Our target is a cobalamin biosynthesis protein from Rhodobacterales, or possibly one domain of it. The site we are looking at is a short helix with a few strands and loops beside it, and the binder is a 79-residue minibinder.

The target sequence is: MSDQTVILGMGFKSDAPLFALENAARAACDTTGLVPDVIATLTSKVGHPPFIALAEKLNARIIALAPDDIRGVPTPTASQRIQALFGTGSVAEAVAIAAIPGATLQESRKVSTDNTTTATATAALALAPRKTDK

The starting binder is: NPDYGFSEEMNPQESYNTLLESAARRMEKGESPKEVYKEYVKRAKIVFEDFGEKYKKLYKKLLKELYKIYKKYKKKRNQ

Two binder helices meet the target helix around Arg81, Ala84 and Leu85, while the binder's N-terminal loop runs alongside. Every structure here, and every gain, loss or tie, is a computational estimate, with nothing measured. We compare each mutant with the current lead, initially the starting binder. Replacements are always in the binder, and the partners they touch belong to the target.

## Thr18 to Trp

Thr18, in the binder's first helix, packs against Leu85 and Phe86. Under Thr18 to Trp, the interface is predicted to weaken. Tryptophan reaches Pro67 and hydrogen-bonds to the Leu85 backbone, but gives up Phe86. The binder's Met10 and Glu14 lose contacts too, so the ring is probably too bulky here.

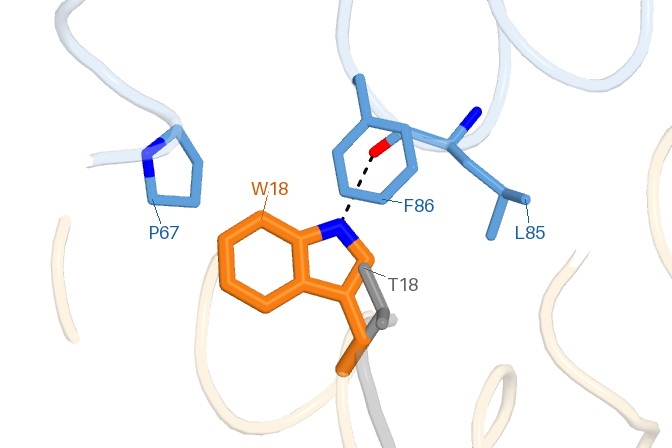
Thr18 to Trp beside Pro67, Leu85 and Phe86, with the old side chain gray, the new one orange and target residues blue. Only one of the repeated predictions is pictured each time, with dashes for its possible hydrogen bonds; the text follows the consensus of the predictions, so the two can differ.

## Arg43 to Gln

In the second helix, Arg43 rests on Ala84 and hydrogen-bonds to the backbone of Ala84 and Leu85. The binder bearing Arg43 to Gln is expected to engage less tightly than the current lead. The packing survives, but both hydrogen bonds go. Arginine's reach and charge likely suit the exposed carbonyls at a helix end.

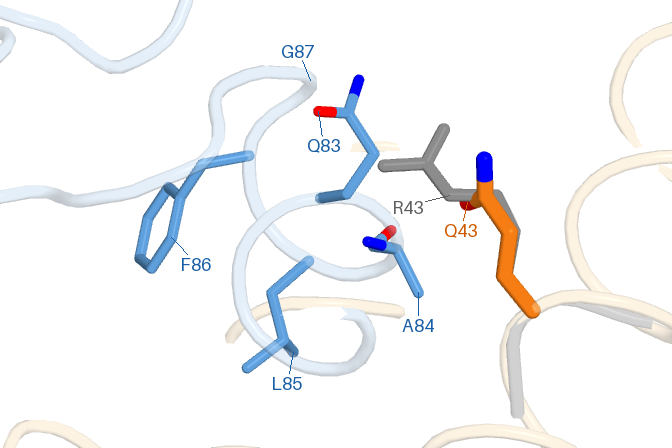
Arg43 to Gln beside target residues Gln83 through Gly87.

## Val47 to Ile

One turn along, Val47 touches Arg81, Ala84 and Leu85, and its backbone hydrogen-bonds to Arg81. In the Val47 to Ile mutant, predicted recognition is poorer. Isoleucine keeps those neighbors but loses the hydrogen bond, perhaps because its extra carbon nudges the helices apart.

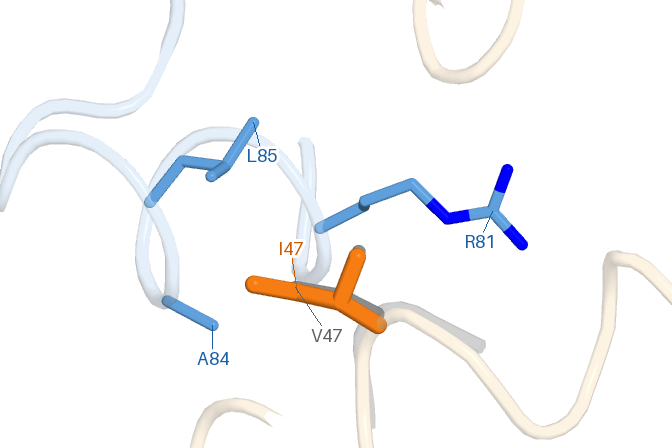
Val47 to Ile with Arg81, Ala84 and Leu85.

## Met10 to Arg, Leu19 to Lys

Met10, in the loop, lies against Leu85 and Phe86, and Leu19, in the first helix, against Leu85. What Met10 to Arg and Leu19 to Lys do to modelled binding is weaken it sharply. No reliable pose emerges. Putting charges on a hydrophobic patch is the likely trouble, though we cannot divide the blame.

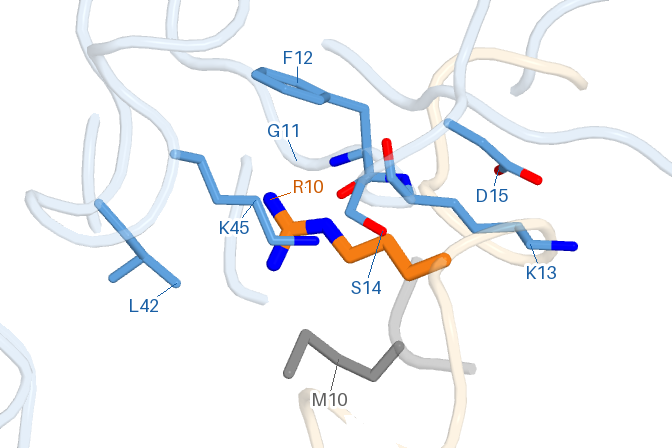
Met10 to Arg, overlaid on the earlier pose, near Phe12, Lys13, Leu42 and Lys45.

## Leu19 to Phe

Now only Leu19, the partner of Leu85, changes. Following Leu19 to Phe, the computed complex is far less stable. The binder has no dependable placement to inspect, but since phenylalanine is also hydrophobic, shape may matter here.

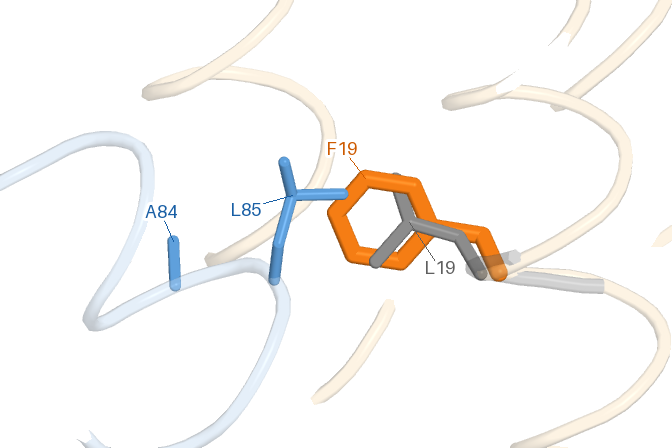
Leu19 to Phe, overlaid on the earlier pose, beside Ala84 and Leu85.

## Leu19 to Glu

We stay at that contact with Leu85. Under Leu19 to Glu, the predicted interface becomes much weaker, and the pose is again uncertain. A carboxylate would be costly to shield from water against a leucine.

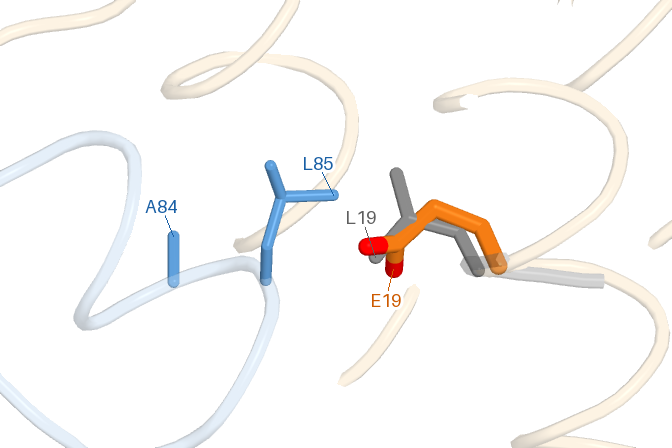
Leu19 to Glu, overlaid on the earlier pose, with Ala84 and Leu85.

## Glu9 to Asp

In the loop, Glu9 touches Gly11, packs and hydrogen-bonds with Thr122, and bonds to Lys45 through its backbone. With Glu9 to Asp, the binder is predicted to hold about as tightly as the current lead. Only the backbone bond remains, suggesting that the side-chain contacts add little in this pose. We keep the glutamate.

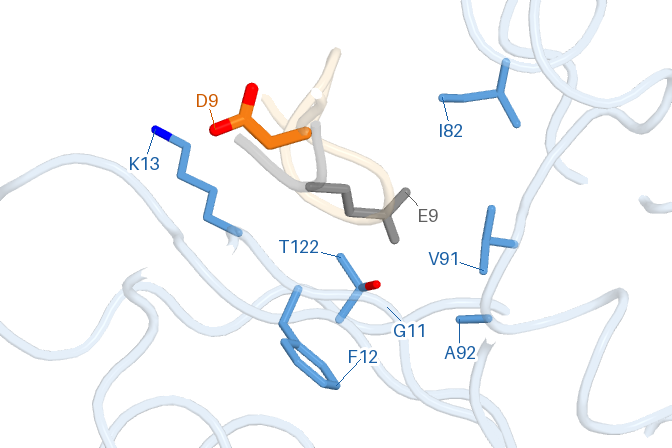
Glu9 to Asp near Gly11, Lys13, Ile82 and Thr122.

## Glu9 to Arg, Glu14 to Asp

This mutant pairs Glu9 to Arg, at the Thr122 contact, with Glu14 to Asp. Glu14, in the first helix, hydrogen-bonds to the target's Ser14 and forms a salt bridge with Lys45. Modelled recognition is poorer. The new arginine sits near the like-charged Arg81, and the shorter aspartate finds no steady partner. Either could outweigh a new backbone bond between the binder's Ser7 and Lys13.

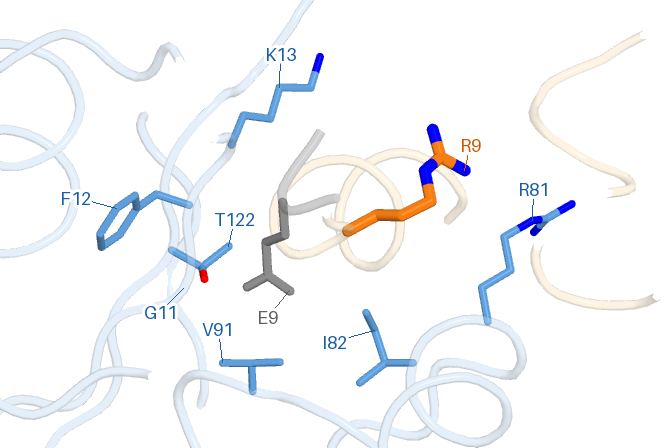
Glu9 to Arg near Lys13, Arg81, Ile82 and Thr122.

## Leu19 to Met, Asp50 to Arg

Leu19 leans on Leu85, while Asp50, in the second helix, forms a salt bridge with Arg81. What Leu19 to Met and Asp50 to Arg are expected to do is weaken binding. The pose shifts, although methionine still reaches Leu85. Arg50 turns an attraction to Arg81 into a repulsion, a plausible cause that this pair cannot isolate.

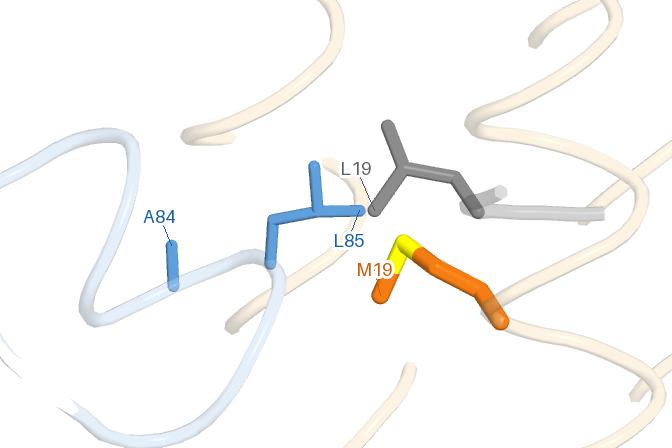
Leu19 to Met beside Ala84 and Leu85.

## Pro2 to Lys, Arg43 to Met

Pro2, near the N-terminus, has no steady partner, whereas Arg43 holds the backbone of Ala84 and Leu85. Following Pro2 to Lys and Arg43 to Met, the complex is predicted to be less stable. The binder docks differently, with Met43 on the target's Val46 and Ile62, and Lys2 unengaged. Losing arginine's hydrogen bonds may release the original pose.

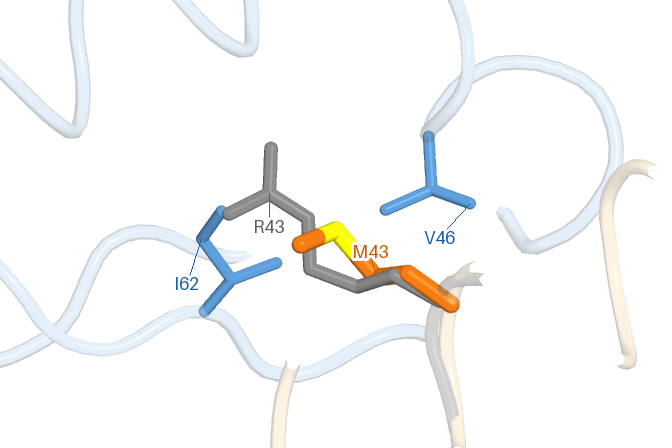
Arg43 to Met near Val46 and Ile62, with the old binder overlaid on the new pose.

## Ser15 to Val

Ser15, in the first helix, only grazes Leu85. Under Ser15 to Val, the computed interface becomes weaker. Valine does pack against Leu85, so the contacts leave this loss unexplained.

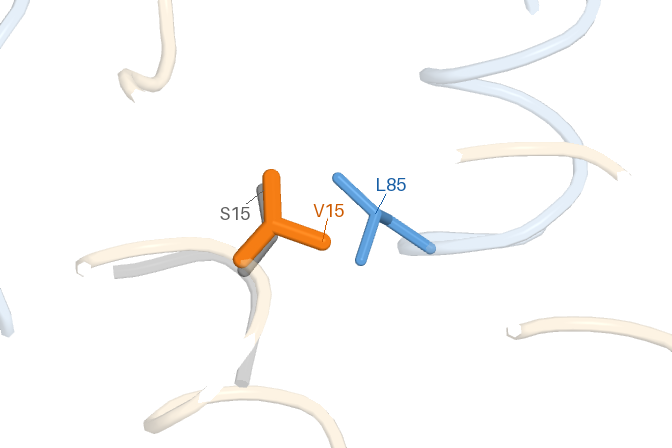
Ser15 to Val next to Leu85.

## Tyr4 to Phe, Glu9 to Asp

In the loop, Tyr4 has no lasting contact, and Glu9 touches Gly11, Lys45 and Thr122. The binder bearing Tyr4 to Phe and Glu9 to Asp is expected to engage about as tightly as the current lead. Phe4 meets Val111 and bonds to Arg109 through its backbone, while Asp9 scarcely engages and the binder's Glu14 loosens from Ser14. These changes may cancel, and we keep neither replacement.

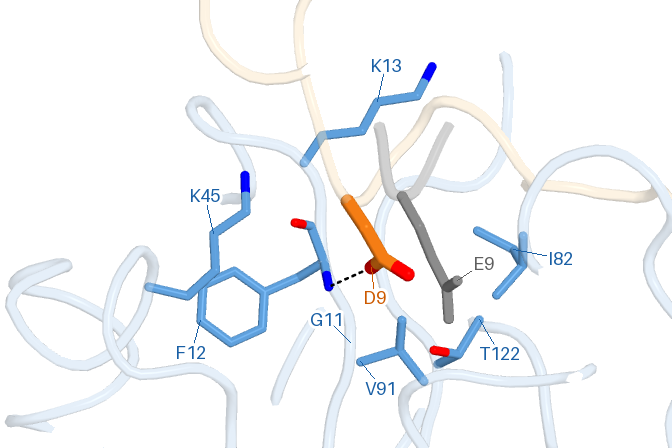
Glu9 to Asp near Phe12, Lys13, Lys45 and Ile82.

## Phe6 to Glu

Phe6, also in the loop, lies against Arg81. In the Phe6 to Glu mutant, predicted recognition is essentially intact. Glutamate merely brushes Arg81, so the ring's packing seems dispensable. The current lead stays.

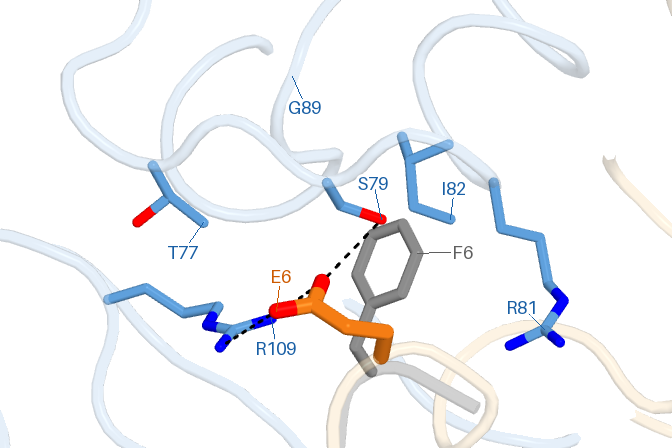
Phe6 to Glu near Ser79, Arg81 and Arg109.

## Arg43 to Met

Here Arg43, with its bonds to the Ala84 and Leu85 backbone, changes alone. What Arg43 to Met does to computed binding is weaken it greatly, leaving no trustworthy pose. Methionine cannot donate those hydrogen bonds, which fits the glutamine result. Why the loss is milder alongside Pro2 to Lys is unclear.

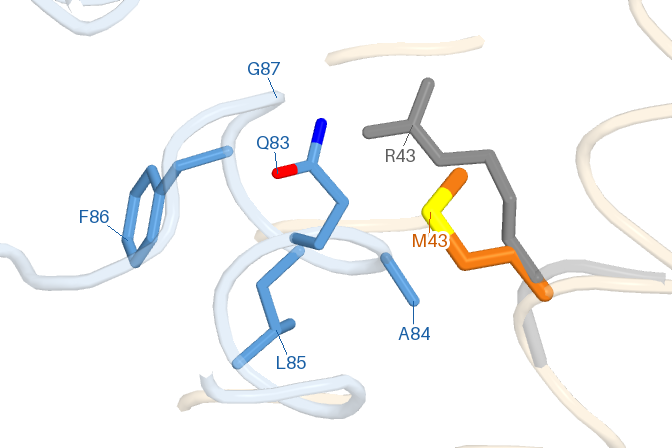
Arg43 to Met, overlaid on the earlier pose, beside Gln83 through Gly87.

## Asn11 to Asp

Asn11, in the loop just before the first helix, lightly touches the target's Ser14. Following Asn11 to Asp, the modelled complex is more stable. Aspartate hydrogen-bonds to Ser14, while the binder's Glu14 gives up its bonds there. The carboxylate may be a better-placed acceptor, and it may also suit the nearby Lys13. This becomes the current lead.

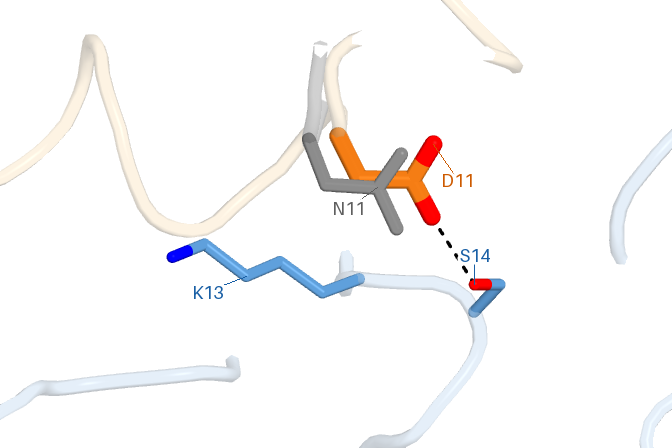
Asn11 to Asp with Lys13 and Ser14.

## Phe6 to Asp, Ser7 to Pro

Phe6 rests on Arg81, and its loop neighbor Ser7 skims Lys13 and Arg81. Under Phe6 to Asp and Ser7 to Pro, the interface is predicted to strengthen. The pose shifts: Asp6 forms a salt bridge with Arg109, and Pro7 settles on Val111 and Ala119 through Thr122. The binder's Glu8 gains Ile82 and Ser90, while Glu9 leaves Gly11, Lys45 and Thr122. Proline may stiffen the loop as aspartate tethers it, but the credit belongs to the pair. Both join the current lead.

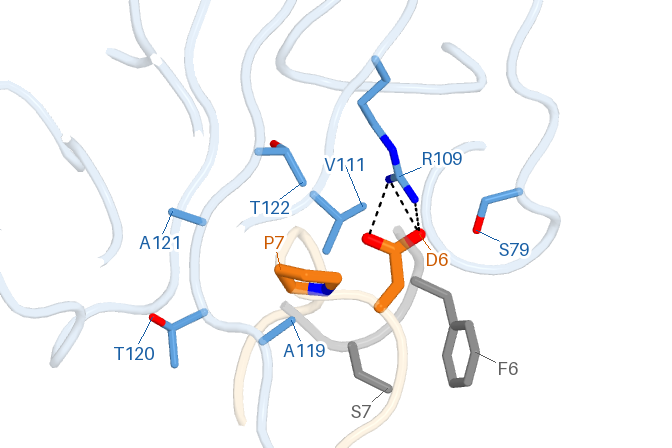
Phe6 to Asp and Ser7 to Pro with Arg109, Val111 and Ala119 through Thr122.

## Glu9 to Tyr

Glu9 now packs on Arg81 and Ile82, forms a salt bridge with Arg81, and bonds to Lys13 through its backbone. The binder bearing Glu9 to Tyr is expected to engage less tightly than the current lead. Tyrosine retains only the packing, and the binder's Val47 loses its bond to Arg81. Negative charge seems useful here.

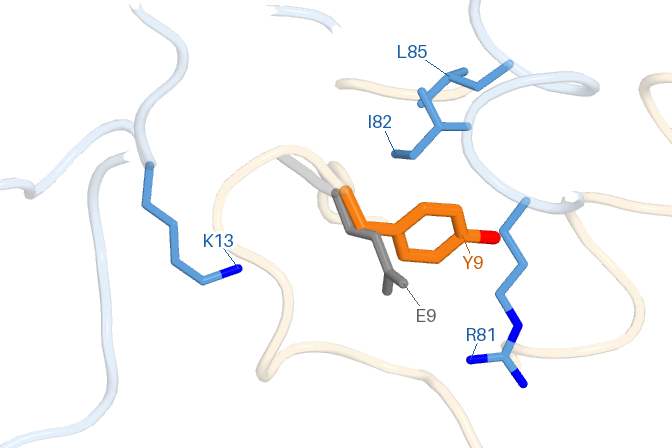
Glu9 to Tyr among Lys13, Arg81, Ile82 and Leu85.

## Glu8 to Gln, Ile46 to Phe

In the loop, Glu8 hydrogen-bonds to Ser90, Thr122 and the backbone of Val91 and Ala92, and pairs with Arg109. Ile46, in the second helix, touches Gln80 and Ala84, with a backbone bond to Arg81. With Glu8 to Gln and Ile46 to Phe, predicted recognition is poorer. Both new residues still pack, but all those polar links vanish. The lost carboxylate is a likely factor, though the larger ring may contribute.

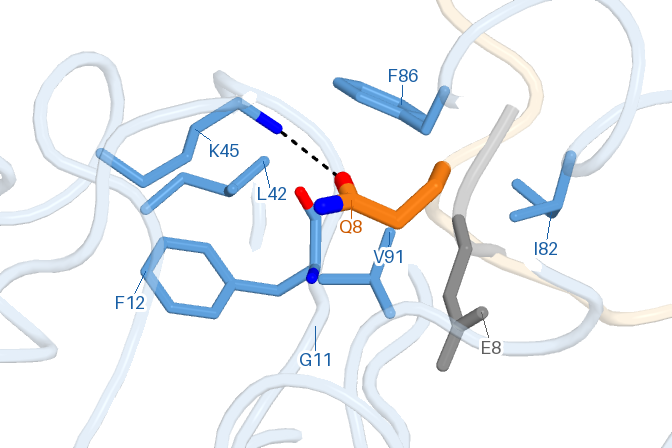
Glu8 to Gln near Gly11, Ile82 and Val91.

## Thr18 to Ile

We return to Thr18, against Leu85 and Phe86. What Thr18 to Ile does to modelled binding is strengthen it. Isoleucine keeps both partners, and the binder's Met10 gains Lys45. It probably suits the patch by shedding threonine's hydroxyl while keeping its branched shape, without tryptophan's bulk. We carry it forward.

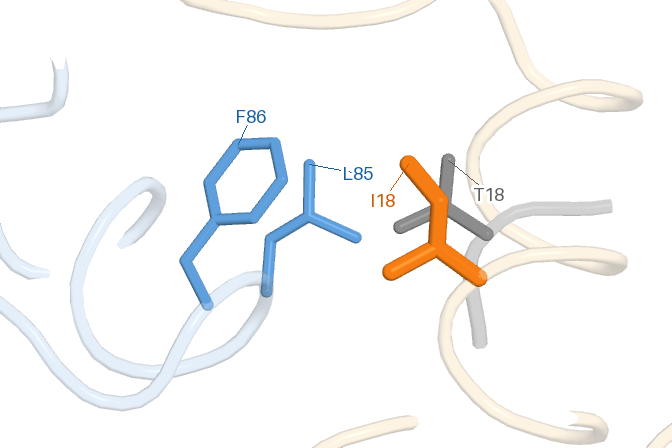
Thr18 to Ile against Leu85 and Phe86.

## What this target wants

The best design combines Phe6 to Asp, Ser7 to Pro, Asn11 to Asp and Thr18 to Ile. Its predicted binding is far better than that of the starting binder, with a confidently modelled interface.

Its sequence is: NPDYGDPEEMDPQESYNILLESAARRMEKGESPKEVYKEYVKRAKIVFEDFGEKYKKLYKKLLKELYKIYKKYKKKRNQ

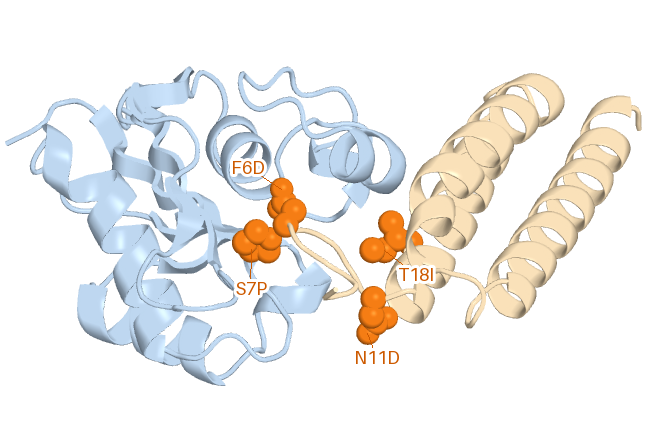
The final complex, with the target pale blue, the binder pale orange and the replaced side chains as orange spheres.

Around the target's Ala84, Leu85 and Phe86, the predictions favor nonpolar side chains of moderate size: the binder's Met10, Ile18, Leu19 and Val47. They also favor arginine at binder position 43, bonding to the backbone where the target helix ends.

Beside that patch, they favor acids. The binder's Asp6 and Glu8 face Arg109, and Glu9 and Asp50 face Arg81. Glu8 also makes a network of hydrogen bonds, and Pro7, introduced together with Asp6, lies on the target strand. Asp11 helps too, although its bond to Ser14 does not persist in the final model.

The predictions argue against large rings at binder positions 18 and 19, charge on the hydrophobic patch, positive residues facing Arg81, and giving up Arg43. Even a little extra nonpolar bulk, at position 15 or 47, is disfavored, so a replacement has to fit its spot as well as match its chemistry.